# Tuning an antibody Fv against a DUF4406 domain-containing protein

The residue to watch on this DUF4406 domain-containing protein is an arginine beside a tryptophan, which the starting antibody surrounds with three acidic side chains. The site continues along a helix and onto a strand.

Target: MRVYVAGPVTGRPRRNLAMFEHAAKQLVQAGHVPVVPHRHVPAQAEWHVAMRRCVALLAECDGVCLLPGWRGSRGAQTEYLLAMRLDMDVRELSRWTG

Starting Fv: VH: EVKLEESGGGLVQPGGSMKLSCAASGFTFSRYFMDWVRQSPEKGLEWVAEIENKANGYAIHYAESVKGRFTVSRDDSKSSVYLQMNSLRAEDTGIYYCSGFLFGYWGQGTLVTVSA VL: QVVLTQSPGIMSASPGEKVTITCSASSSIDAVYWFQQKPGTSPKLWIYSTSNLASGVPARFRGSGSGTSYSLTISRMEAEDAATYYCQQKSDSSTTFGGGTKLEIK

Predicted structure:
Amino acid sequence: MRVYVAGPVTGRPRRNLAMFEHAAKQLVQAGHVPVVPHRHVPAQAEWHVAMRRCVALLAECDGVCLLPGWRGSRGAQTEYLLAMRLDMDVRELSRWTG
Amino acid sequence: EVKLEESGGGLVQPGGSMKLSCAASGFTFSRYFMDWVRQSPEKGLEWVAEIENKANGYAIHYAESVKGRFTVSRDDSKSSVYLQMNSLRAEDTGIYYCSGFLFGYWGQGTLVTVSA
Amino acid sequence: QVVLTQSPGIMSASPGEKVTITCSASSSIDAVYWFQQKPGTSPKLWIYSTSNLASGVPARFRGSGSGTSYSLTISRMEAEDAATYYCQQKSDSSTTFGGGTKLEIK
């Protein structure tokens, strides 16, 4: 499946890239195609600009992988809510790999 | 359209038990995380528990104040979430709401009164 | 866990007045939710993810903030805005609410 990776970025060291890339690696090993926002959105983009790009990426995916901290993340909350409205397959990382 | 309806509240003595139900309609219930939230004049709004969706194995999280005494469960075939409350205390008194869609959907609440 | 402190606890405003309600977090968080509650009714989601108005919320409402400091602003108070407003934050382990701000019309 094409799986959008959602989790905290803003205010995290190096924009939490290590956790996103770890998740991407695990998703590949489980036979999925990860979509990582960092690979598609410039680091300096303003939040609303970045979010519009991320929404476009999410809409092309089959599912969402939720990273630790997603419940408190402004971006991940928005992506979760949209994914629910789109009836997407939304799971925490351990449920995509197990 | 979207409806959440709690039931099962009432008067109960300290140490007693009670089971609340929440019936849902108007959305794909099995994909949503569901929550219980309570409200009292003394504490205001207080989150009680969350139960995750089917895809996440129905994982459950409790507030520390209810851990070990309350059990949340769901039945996706009935579009329902439940709260079993045991060893009830006076401080558990309040209006209990079920909620979903990151608290975008709320029921009307059911009153639980724990009083001797 | 993160403690949310709302200020003021109670306030009054005249029609047309600008209103600001604050929500301070005990440690840095990424977002807050705001809820409106009128007597005898359940809470309603009012503002989600800090700044997004929920469906049906009048454009005179605005949410803003970051880090430990968040606010809900009404540009021009109307009588129907009289209610109690709660802020909320979420984490992996818990969800917490502020103590509420009761907004009254003068």

Structures and binding effects here are computed rather than measured, and could be mistaken. H: and L: mark the binder's heavy and light chains, and unprefixed residues are the target's. Numbering is sequential along each chain. Each step starts from the current lead, and its swaps are dropped unless I say otherwise.

## Step 1: H:F33R and H:E50R

H:F33 in CDR-H1 rests on W70, and H:E50 in CDR-H2 forms a salt bridge with R71. The short version for this pair: likely much worse binding. No reliable pose emerges. Two arginines near R71 plausibly repel it, though losing the aromatic contact could matter too.

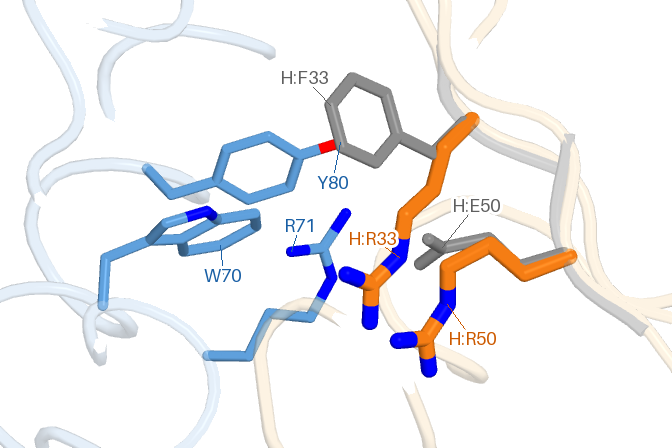
H:F33R and H:E50R overlaid on the earlier pose, with old side chains gray, new ones orange, and target W70, R71 and Y80 blue. Each close-up shows one of several predicted models, with close polar atoms joined by dashes; the description keeps to bonds found in a majority of the models.

## Step 2: L:D92W

L:D92 in CDR-L3 pairs with R71 and hydrogen-bonds to the G69 backbone. The binder with L:D92W is predicted to bind far less avidly than the current lead. Its placement is uncertain, but tryptophan removes the charge and may be too bulky here.

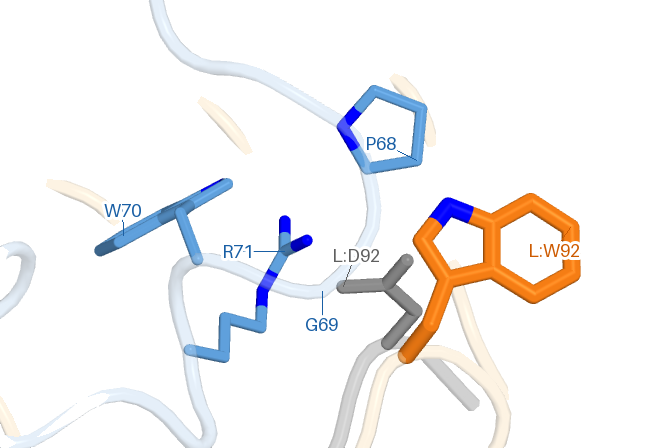
L:D92W beside G69, W70 and R71.

## Step 3: L:D30I and L:K90E

L:D30 in CDR-L1 lies against S73 and R74, bonding to the latter's backbone, while L:K90 in CDR-L3 leans on R71. In this variant, the modelled association is much weaker. Without a dependable pose, I can't separate the two effects.

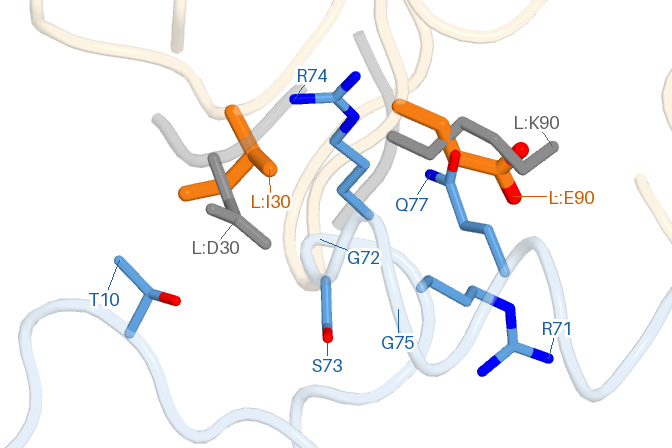
L:D30I and L:K90E near R71, S73 and R74.

## Step 4: H:N56R

H:N56 in CDR-H2 hydrogen-bonds to the backbone of V90 and E92 and touches R91 and R95. If H:N56R is made, binding is expected to be far poorer. No clear arrangement results; I suspect a long cation fits badly beside two target arginines.

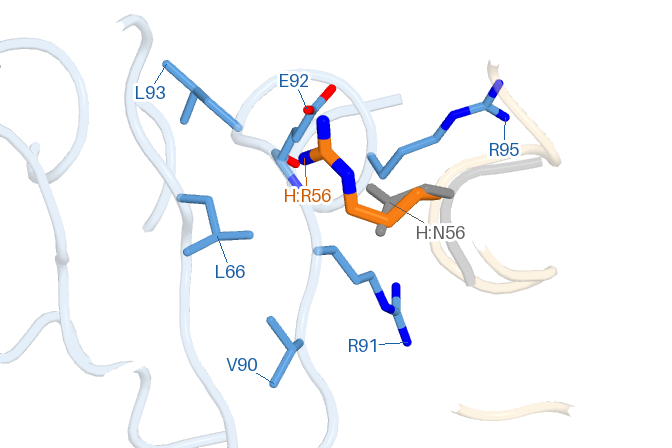
H:N56R overlaid on the earlier pose near V90, R91, E92 and R95.

## Step 5: H:E52K

H:E52 in CDR-H2 bridges to R71 but also sits near the like-charged E92. The short version for H:E52K: much worse predicted binding. The geometry is unresolved, but repulsion from R71 probably outweighs any attraction to E92.

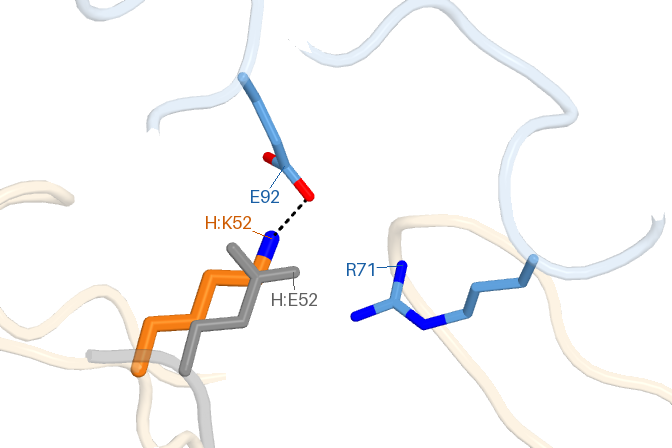
H:E52K with R71 and E92.

## Step 6: H:F101Y and L:S51T

H:F101 in CDR-H3 covers L81, M84 and R85, and L:S51 in CDR-L2 hydrogen-bonds to R74. This binder is expected to bind more avidly than the current lead, so both swaps stay.

Tyrosine keeps the packing and adds a hydrogen bond to the L81 backbone, while threonine preserves the R74 bond. Elsewhere, L:S49 switches from Q77 to T78. The added hydroxyl is a tempting explanation, but neither swap is tested alone.

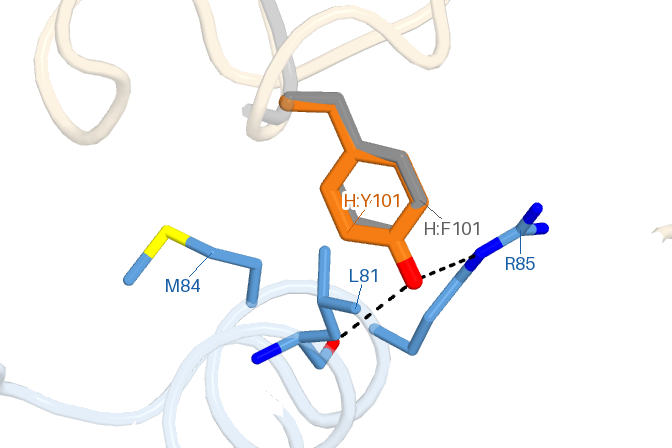
H:F101Y against L81, M84 and R85.

## Step 7: H:R31Y and L:K90D

H:R31 in CDR-H1 forms a salt bridge with D87 and bonds to the M88 backbone; L:K90 contacts R71. In this variant, the computed interaction is far weaker. No trustworthy pose appears. Losing the D87 charge pair is one possible cause.

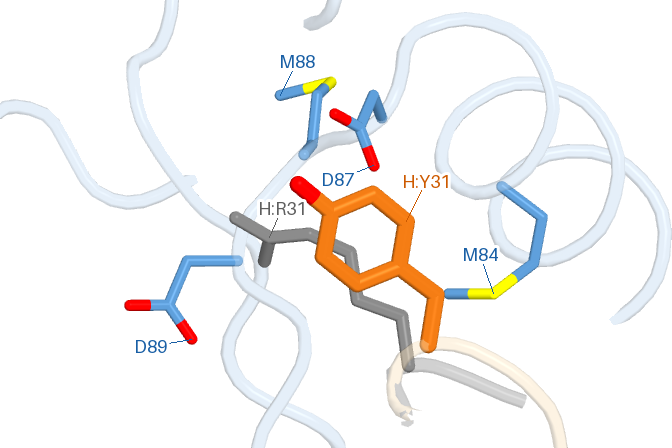
H:R31Y overlaid on the earlier pose near M84, D87 and M88.

## Step 8: H:E50Y and H:N53S

In CDR-H2, H:E50 pairs with R71, while H:N53 only grazes V90. If both swaps are made, binding is predicted to be better, and they join the lead.

Tyrosine lies against R71, and serine has no lasting contact. H:E52 also loses its R71 bridge, and H:N56 lets go of V90 and R91, but contacts appear with Y80, M84 and R95. Arginine's flat, charged end often favors aromatic rings, which may help offset the lost bridges.

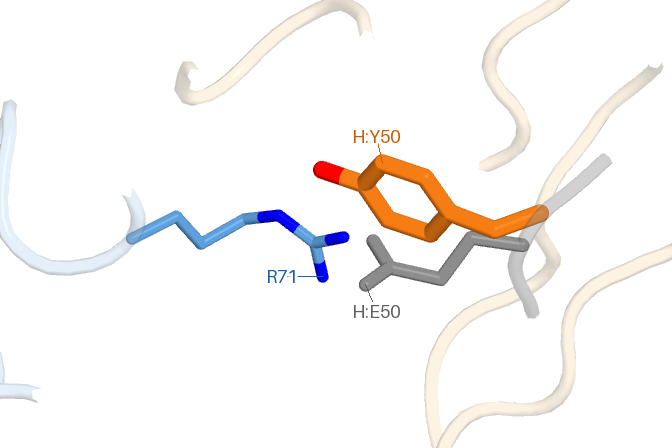
H:E50Y next to R71.

## Step 9: L:D30Y and L:D92K

These aspartates hydrogen-bond to target backbone, L:D30 at R74 and L:D92 at G69. In short, predicted binding is much worse. The complex has no settled pose. Removing two acids and adding a lysine probably suits this arginine-rich patch poorly.

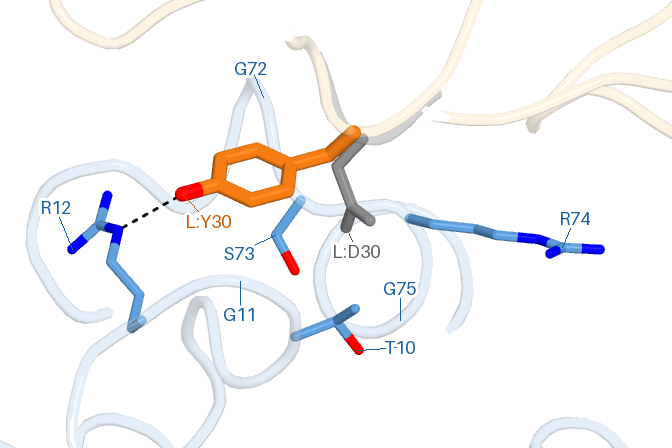
L:D30Y near G72, S73 and R74.

## Step 10: H:G57S and L:Y33R

H:G57 in CDR-H2 brushes R95, and L:Y33 in CDR-L1 rests on Q77. The binder with both swaps is expected to bind less avidly than the current lead.

Serine hydrogen-bonds to R95 and arginine to Q77, yet H:A55 loses its packing with R91, L:S91 its bond to R71, and L:D92 its packing with G69. New polar bonds may not repay those losses and the cost of shedding water.

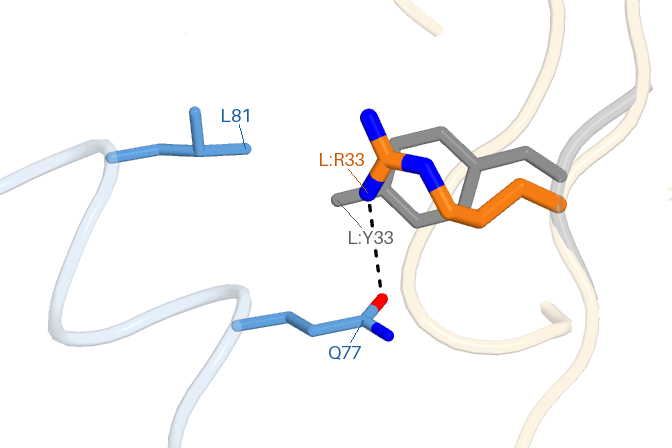
L:Y33R with Q77 and L81.

## Step 11: H:Y32H and H:Y101K

H:Y32 in CDR-H1 touches M84, while H:Y101 spans L81, M84 and R85 and makes two hydrogen bonds. In this variant, the predicted grip is much weaker. Histidine scarcely reaches M84, and lysine packs only against L81 while bringing positive charge near R85. Lost packing plus repulsion is the likely reason.

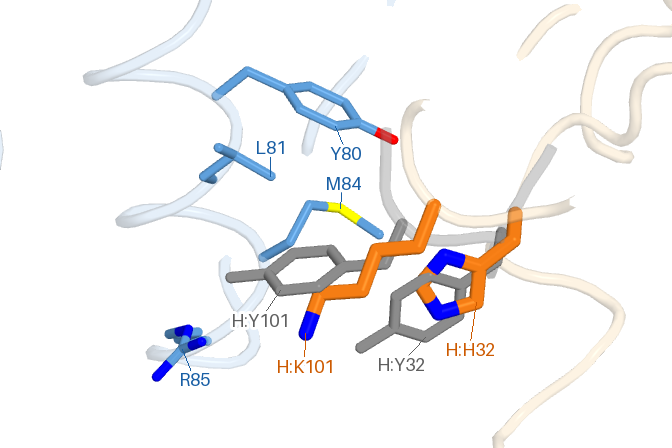
H:Y101K and H:Y32H around L81, M84 and R85.

## Step 12: L:S49E

L:S49 in CDR-L2 hydrogen-bonds to T78 and, through its own backbone, to R74. If L:S49E is made, binding is expected to be far poorer.

Glutamate keeps those bonds and adds contacts with Q77 and T78, though L:T50 comes off R74. The contacts don't explain so large a drop; burying a charge might.

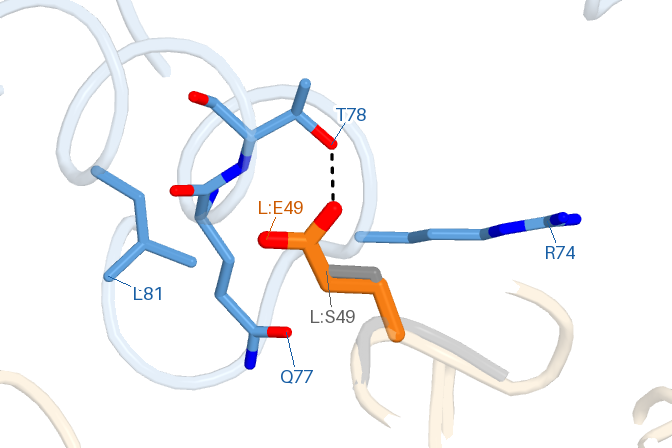
L:S49E beside R74, Q77 and T78.

## Step 13: H:R31I and L:Y48V

H:R31 engages M84, D87 and M88, and the framework residue L:Y48 meets L81. The short version: likely much worse binding. No pose is convincing, but isoleucine cannot form a salt bridge, and valine may fall short of L81.

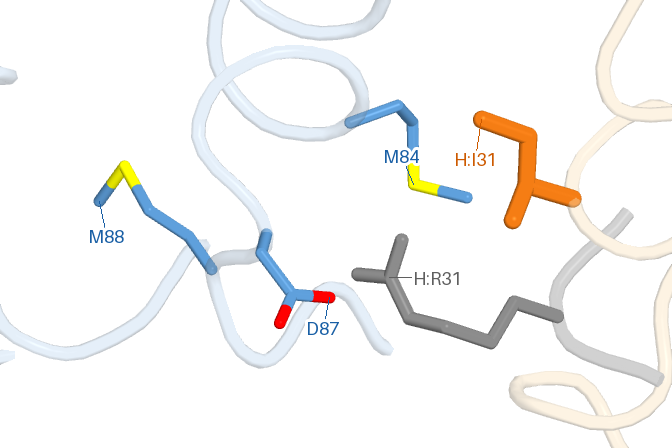
H:R31I near M84, D87 and M88.

## Step 14: H:A55Y and L:D30T

H:A55 in CDR-H2 sits against R91 with its backbone bonded to R95, and L:D30 holds S73 and R74. This binder is predicted to bind far less avidly than the current lead. Its position is unclear; crowding by tyrosine or loss of the aspartate could be responsible.

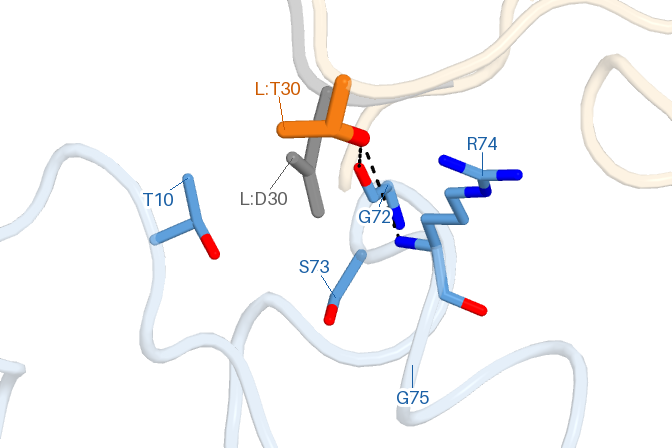
L:D30T alongside S73, R74 and G75.

## Step 15: H:Y32N and L:K90P

H:Y32 contacts M84, and L:K90 lies along R71. In this variant, the modelled interaction is stronger, and both swaps carry forward.

Neither new residue does more than skim the target. However, H:L102 shifts from W70 to R71, L:D92 bonds to the W70 backbone, and L:S49 regains Q77. The benefit may be indirect, perhaps from removing a positive charge beside R71.

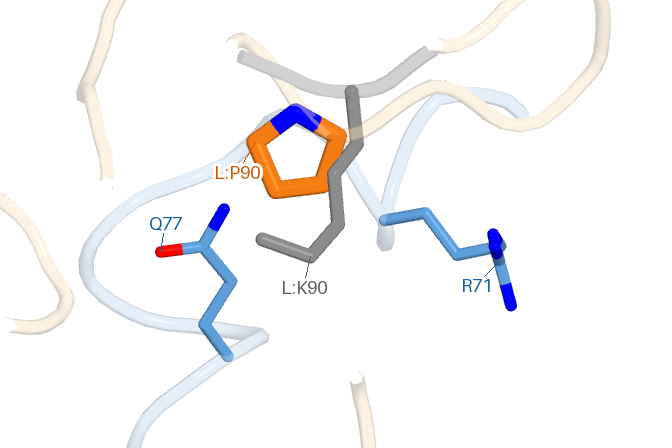
L:K90P with R71 and Q77.

## Step 16: H:L102M

H:L102 in CDR-H3 nestles among R71, Q77 and Y80. If H:L102M is made, binding is predicted to be poorer. Methionine keeps Y80 but trades R71 and Q77 for W70 and L81, and H:Y101 stops packing against R85. Branched leucine seems the better shape.

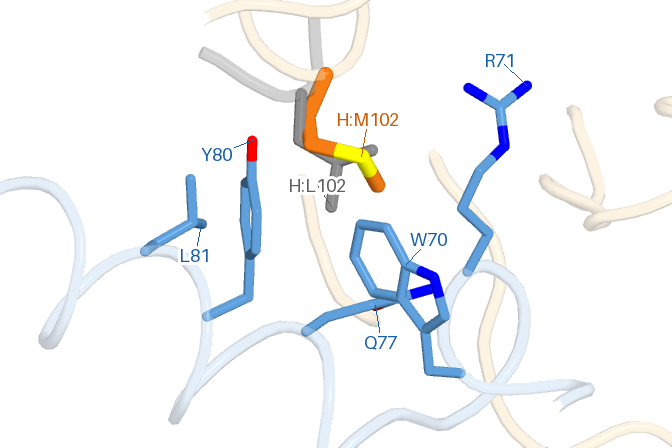
H:L102M among W70, R71, Q77, Y80 and L81.

## Step 17: L:A31E

L:A31 in CDR-L1 tucks against R74. In brief, computed binding is much worse. Glutamate keeps that contact and hydrogen-bonds to Q77, but forms no salt bridge. L:D30 loses its packing with R74 and L:Y48 with L81, suggesting that the larger side chain displaces its neighbors.

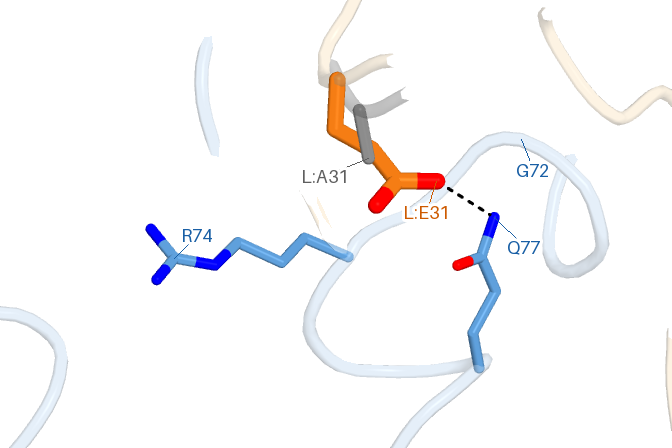
L:A31E near G72, R74 and Q77.

## Step 18: L:Y33F

By now L:Y33 makes only glancing contact with Q77 and L81. The binder with L:Y33F is expected to bind more avidly, and becomes the lead. Phenylalanine packs against Q77, perhaps because the ring settles closer without its hydroxyl.

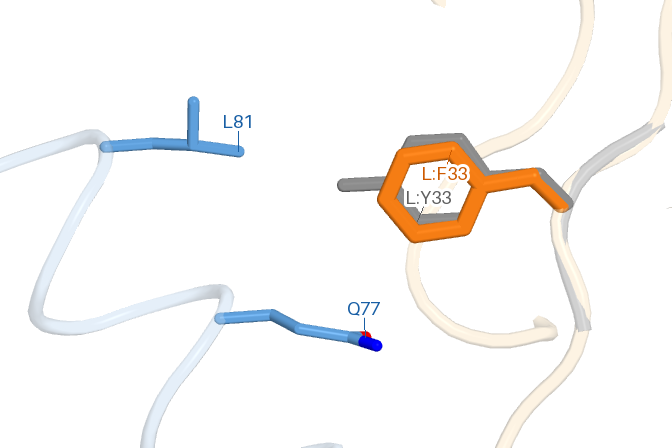
L:Y33F with Q77 and L81.

## What this target wants

The best design carries H:Y32N, H:E50Y, H:N53S, H:F101Y, L:Y33F, L:S51T and L:K90P. It has a confidently modelled interface and far better predicted binding than the start.

Final Fv: VH: EVKLEESGGGLVQPGGSMKLSCAASGFTFSRNFMDWVRQSPEKGLEWVAYIESKANGYAIHYAESVKGRFTVSRDDSKSSVYLQMNSLRAEDTGIYYCSGYLFGYWGQGTLVTVSA VL: QVVLTQSPGIMSASPGEKVTITCSASSSIDAVFWFQQKPGTSPKLWIYSTTNLASGVPARFRGSGSGTSYSLTISRMEAEDAATYYCQQPSDSSTTFGGGTKLEIK

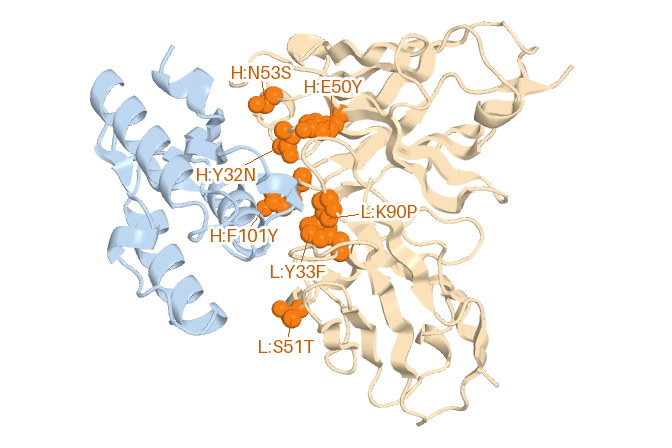
The final complex, with the target pale blue, the binder pale orange and changed side chains as orange spheres.

Around R71, the predictions favor acids mixed with packing groups. H:D35 supplies the final salt bridge, H:Y50 and H:L102 lie against the arginine, H:F33 covers W70, and L:D92 holds the neighboring backbone. H:E52 and H:N56 both fare better than the cations tried in their place.

Along the helix, they favor tyrosine at H:101, leucine at H:102 and phenylalanine at L:33, with small residues at L:31 and L:49. H:R31 and L:D30 look worth keeping for their bonds to D87 and R74, although each was only changed alongside another swap. Likewise, only L:Y33F among the retained swaps is tested alone.

The predictions disfavor new positive charge near the target's arginines, bulk at L:92, and glutamate at L:31 or L:49, even when it adds hydrogen bonds.